# Mutating a nanobody against a peptidylprolyl isomerase

The target is a peptidylprolyl isomerase, or one domain of it: MADKIKCSHILVKKQGEALAVQERLKAGEKFGKLAKELSIDGGSAKRDGSLGYFGRGKMVKPFEDAAFRLQVGEVSEPVKSEFGYHVIKRLG

The starting nanobody, numbered sequentially like the target, is: QVQLQESGGGLVQPGGSLRLSCAASGSIIRYADVGWYRQPPGKQREWVATIDIFMRTEYADSVKGRFAISRDNAKNTVYLQMNDLKPEDTAVYYCNADTKYGESWGQGTQVTVSS

All structures and binding effects described here were predicted by computation, and none was measured.

Mutant 1. F54L/G102D was predicted to weaken binding greatly relative to the starting design, the first incumbent. Binder F54, in CDR2, had filled a largely hydrophobic pocket formed by target H9, L51, M59, V60, F63, F83 and H86, while G102, in CDR3, had only grazed target K46. The mutant could not be placed reliably on the target. Losing the ring was a plausible cause, but the pairing left that open.

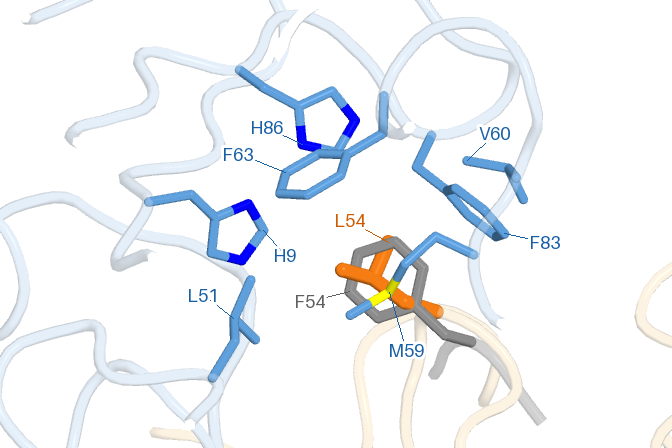
F54L beside target H9, L51, M59, V60, F63, F83 and H86, with the old side chain gray, the new one orange and target residues blue. Dashes in these pictures mark polar contacts in a single prediction; some don't hold up in repeat predictions, and the text doesn't count them.

Mutant 2. The binder with I53F/R56Q was expected to bind far less avidly than the incumbent. In CDR2, I53 had rested against target D41, and R56 had lain against target M59 while hydrogen-bonding to the backbone of target L51. No dependable binding mode emerged. Either crowding by the new ring or the loss of arginine's reach could have been responsible.

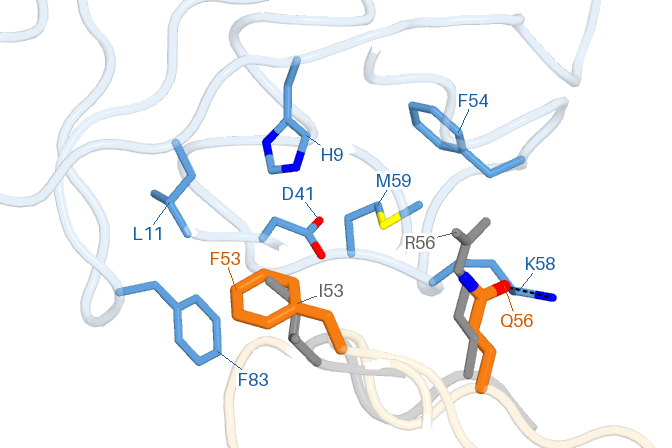
I53F/R56Q near target H9, L11, D41, F54, K58, M59 and F83.

Mutant 3. In terms of predicted binding, Y101K was neither a gain nor a loss, and it was not kept. Neither side chain at this CDR3 position touched the target consistently. Binder K100 gained hydrogen bonds to the backbone of target K36, E37 and S39, while binder F54 lost contact with target F63. New hydrogen bonds thus did not guarantee a better design.

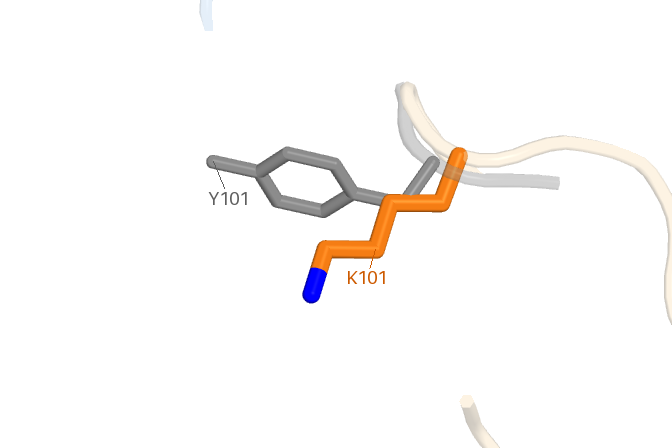
Y101K, with no target residue close enough to be drawn.

Mutant 4. Y31G sharply weakened predicted binding. This CDR1 tyrosine had nestled against target L11, I40 and F83 and hydrogen-bonded to target K13 and the backbone of F83, with a further main-chain bond to target G42. With glycine, the model found no convincing complex. Removing the ring probably stripped away an anchor and loosened the loop.

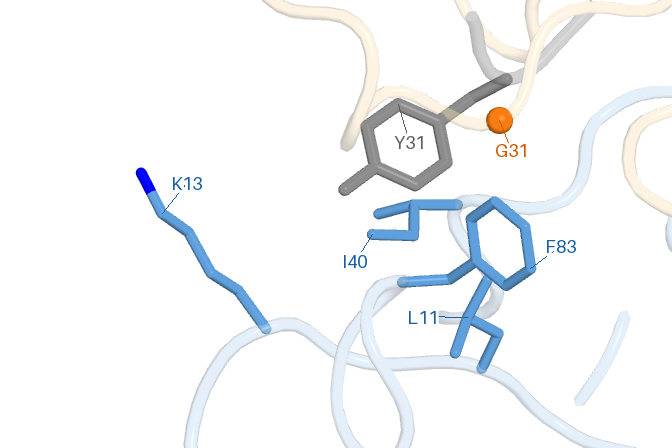
Y31G beside target L11, K13, I40 and F83.

Mutant 5. The binder with D33H was expected to bind about as avidly as the incumbent, which stayed in place. In CDR1, D33 had formed a salt bridge with target R47 but also sat near the like charge of target D41. Histidine gave up both and kept the contact with target G43, while binder T99 lost its backbone hydrogen bond to target K46. Relief from repulsion may have offset the losses.

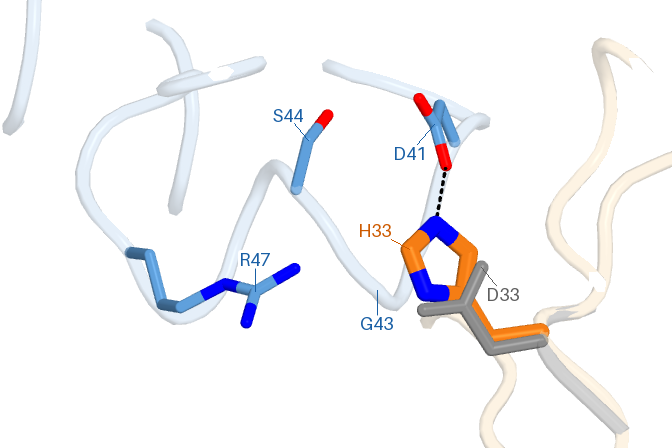
D33H beside target D41, G43, S44 and R47.

Mutant 6. In terms of modelled binding, Y31H/D33T was a step backward. Binder H31 preserved the contact with target I40 and the bonds to the target backbone, but lost target L11, K13 and the packing against F83. Binder T33 merely brushed target D41 and G43, without the bridge to R47, and the T99 backbone bond disappeared again. The smaller, more polar ring may have suited the hydrophobic patch poorly, though this mutant could not separate the two effects.

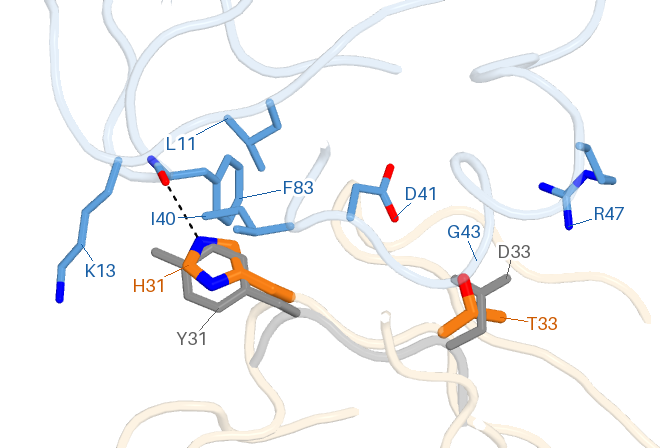
Y31H/D33T near target L11, K13, I40, D41, G43, R47 and F83.

Mutant 7. R30K/D98E strengthened predicted binding and became the incumbent. In CDR1, K30 retained the arginine's hydrogen bond to the backbone of target E82, dropped its salt bridge to that residue and settled against target F83. In CDR3, E98 traded the aspartate's packing and salt bridge with target K46 for glancing contact with G42, G43 and K46. The new hydrophobic contact may have helped, but neither mutation could be credited alone.

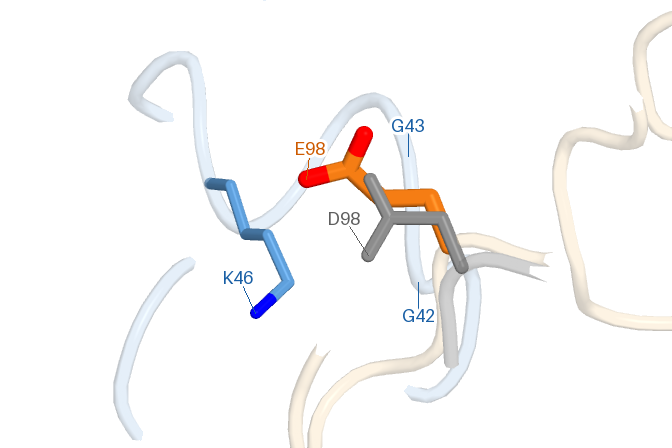
D98E beside target G42, G43 and K46.

Mutant 8. The binder with M55A was expected to bind more avidly than the incumbent, and replaced it. Neither methionine nor alanine at this CDR2 position made lasting contact with the target, but the neighboring R56 now also leaned on target L51. The benefit was probably indirect, with the smaller side chain letting the loop seat better.

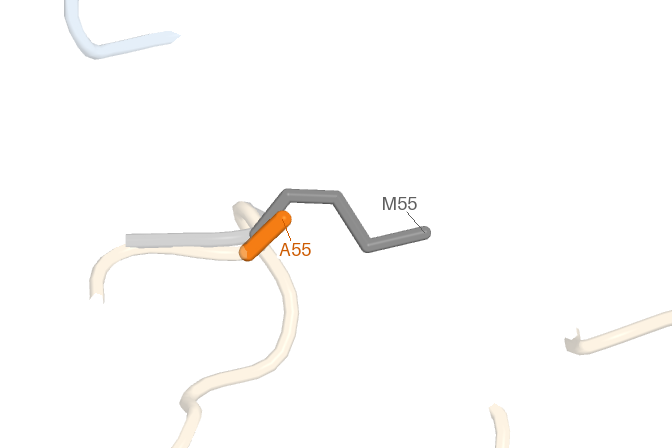
M55A, with no target residue close enough to be drawn.

Mutant 9. In terms of computed binding, T99G was a setback. Both residues at this CDR3 position only skimmed target G42 and K46, so the contacts did not explain the result. Glycine may have made the loop too flexible.

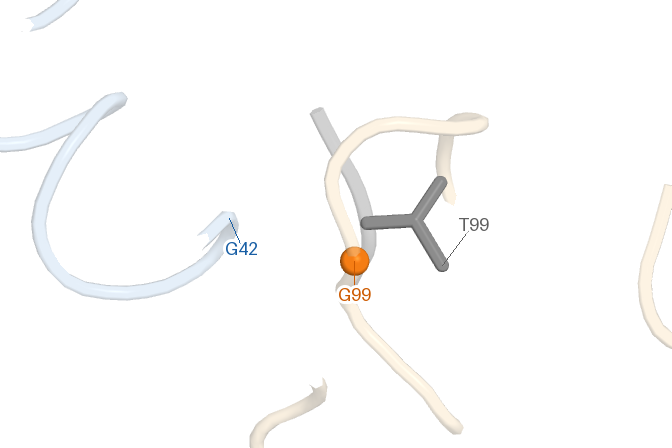
T99G beside target G42.

Mutant 10. F54V severely weakened predicted binding. The binder's phenylalanine had still occupied the pocket around target L51, M59, V60 and F63, whereas valine yielded no trustworthy complex. This single mutation suggested that a small hydrophobic side chain could not fill the space of the ring, consistent with the earlier leucine mutant.

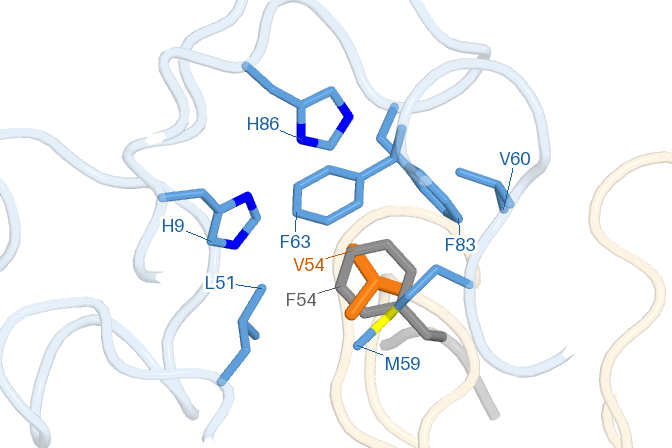
F54V beside target H9, L51, M59, V60, F63, F83 and H86.

Mutant 11. The binder with D33T was expected to bind more avidly than the incumbent, and was carried forward. Threonine touched target D41 and G43 only lightly, removing both the repulsion from D41 and the bridge to R47. Binder E98 now formed salt bridges with target K46 and R47, and binder I53 gained contact with target F83. The charge pairing seemed to have moved to a better site. This cast suspicion on Y31H in mutant 6, although that background had also lacked K30, A55 and E98.

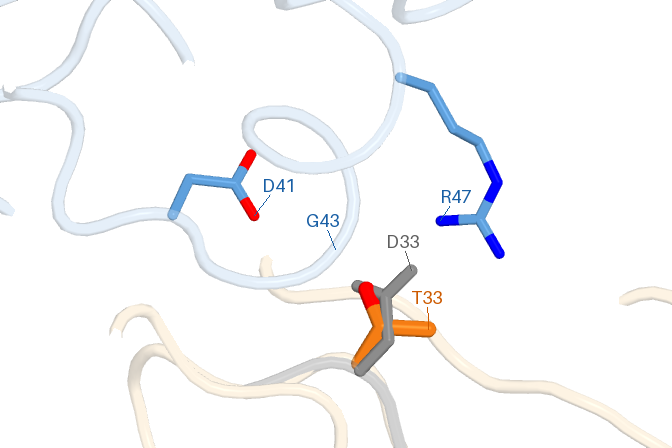
D33T beside target D41, G43 and R47.

Mutant 12. In terms of predicted binding, I53V/T99S was a large step backward. Binder V53 still met target D41 and F83, and S99 grazed target G42 as threonine had, but binder F54 lost its contact with target F83. Trimming these side chains may have unsettled the ring in its pocket, though the responsible mutation was not isolated.

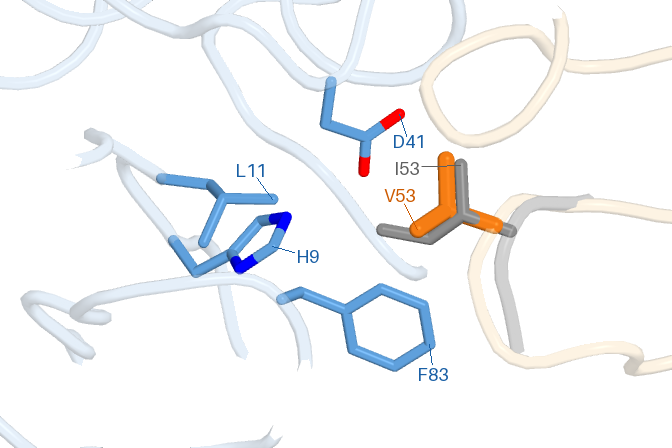
I53V beside target H9, L11, D41 and F83.

Mutant 13. F54Y greatly weakened predicted binding. The binder's tyrosine kept most of the pocket contacts and added hydrogen bonds to target H9 and H86, but no longer touched target F63. Those bonds probably could not repay the cost of burying a hydroxyl group and shifting the ring in a snug, mostly nonpolar site.

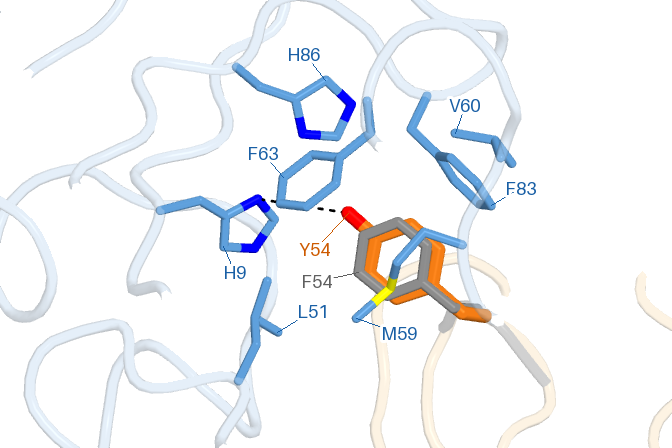
F54Y beside target H9, L51, M59, V60, F63, F83 and H86.

Mutant 14. The binder with R56D was expected to bind much less avidly than the incumbent. Arginine had stretched along target L51 and M59 and hydrogen-bonded to the L51 backbone. With aspartate, the binder's position became uncertain. A short acidic side chain presumably could neither cover that surface nor donate the bond.

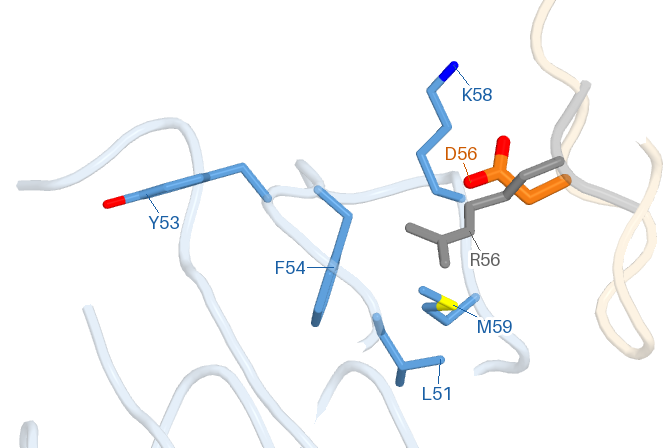
R56D beside target L51, Y53, F54, K58 and M59.

Mutant 15. In terms of modelled binding, I53T was a major loss. Threonine replaced packing against target D41 with a hydrogen bond and still touched target F83, while binder E98 gained packing against target K46. However, binder F54 lost target F83, just as in the mutant carrying I53V. Isoleucine's nonpolar bulk apparently helped seat the adjacent ring.

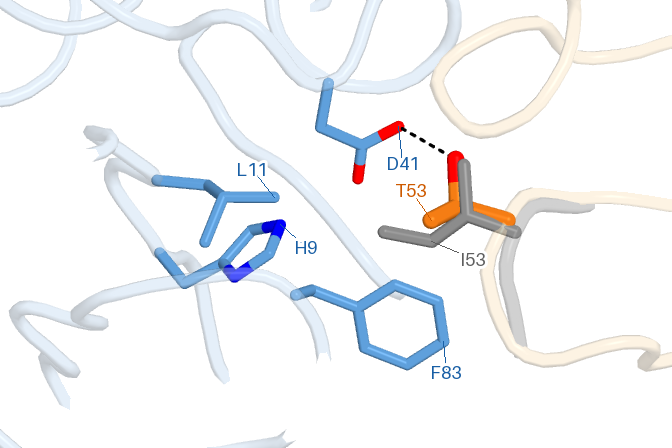
I53T beside target H9, L11, D41 and F83.

Mutant 16. R56Y was predicted to weaken binding drastically. The binder's tyrosine lay against target K58, abandoning arginine's contacts with target L51 and M59 and its hydrogen bond to the L51 backbone. Together with the glutamine and aspartate mutants, this suggested that the site needed a long, flexible hydrogen-bond donor.

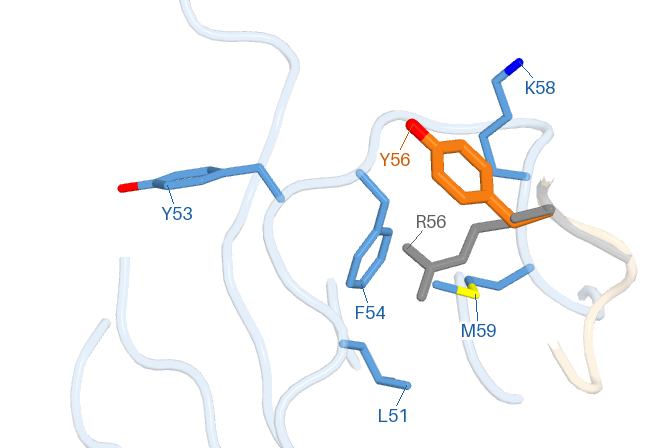
R56Y beside target L51, Y53, F54, K58 and M59.

The best design overall was mutant 11, carrying R30K/D33T/M55A/D98E. It had a confidently modelled interface and was predicted to bind far better than the starting nanobody.

Its sequence is: QVQLQESGGGLVQPGGSLRLSCAASGSIIKYATVGWYRQPPGKQREWVATIDIFARTEYADSVKGRFAISRDNAKNTVYLQMNDLKPEDTAVYYCNAETKYGESWGQGTQVTVSS

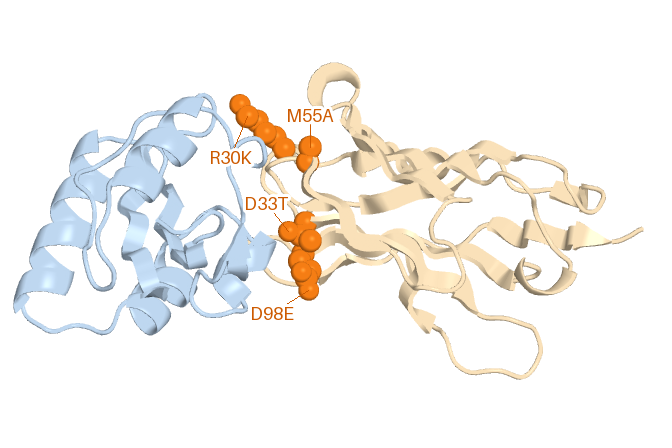
The final complex, with the target pale blue, the binder pale orange and side chains that differ from the start as orange spheres.

Against this target, the predictions favored two aromatic anchors on the binder: F54 in the pocket lined by target H9, L51, M59, V60, F63, F83 and H86, and Y31 against target L11, I40 and F83. Around the pocket, they favored the branched, nonpolar I53 beside target D41 and F83, and the long R56 reaching target L51 and M59, with a small alanine at binder position 55. At the edges, the preferred combination placed K30 against target F83 and the E82 backbone, neutral T33 near target D41, and acidic E98 with target K46 and R47, while binder K100 rested against target I40.

The predictions argued against shrinking either anchor, adding a hydroxyl at binder position 54, putting a smaller or polar residue at 53, replacing R56 or introducing glycine at 99. They generally rewarded preserving the hydrophobic fit over adding hydrogen bonds at its expense.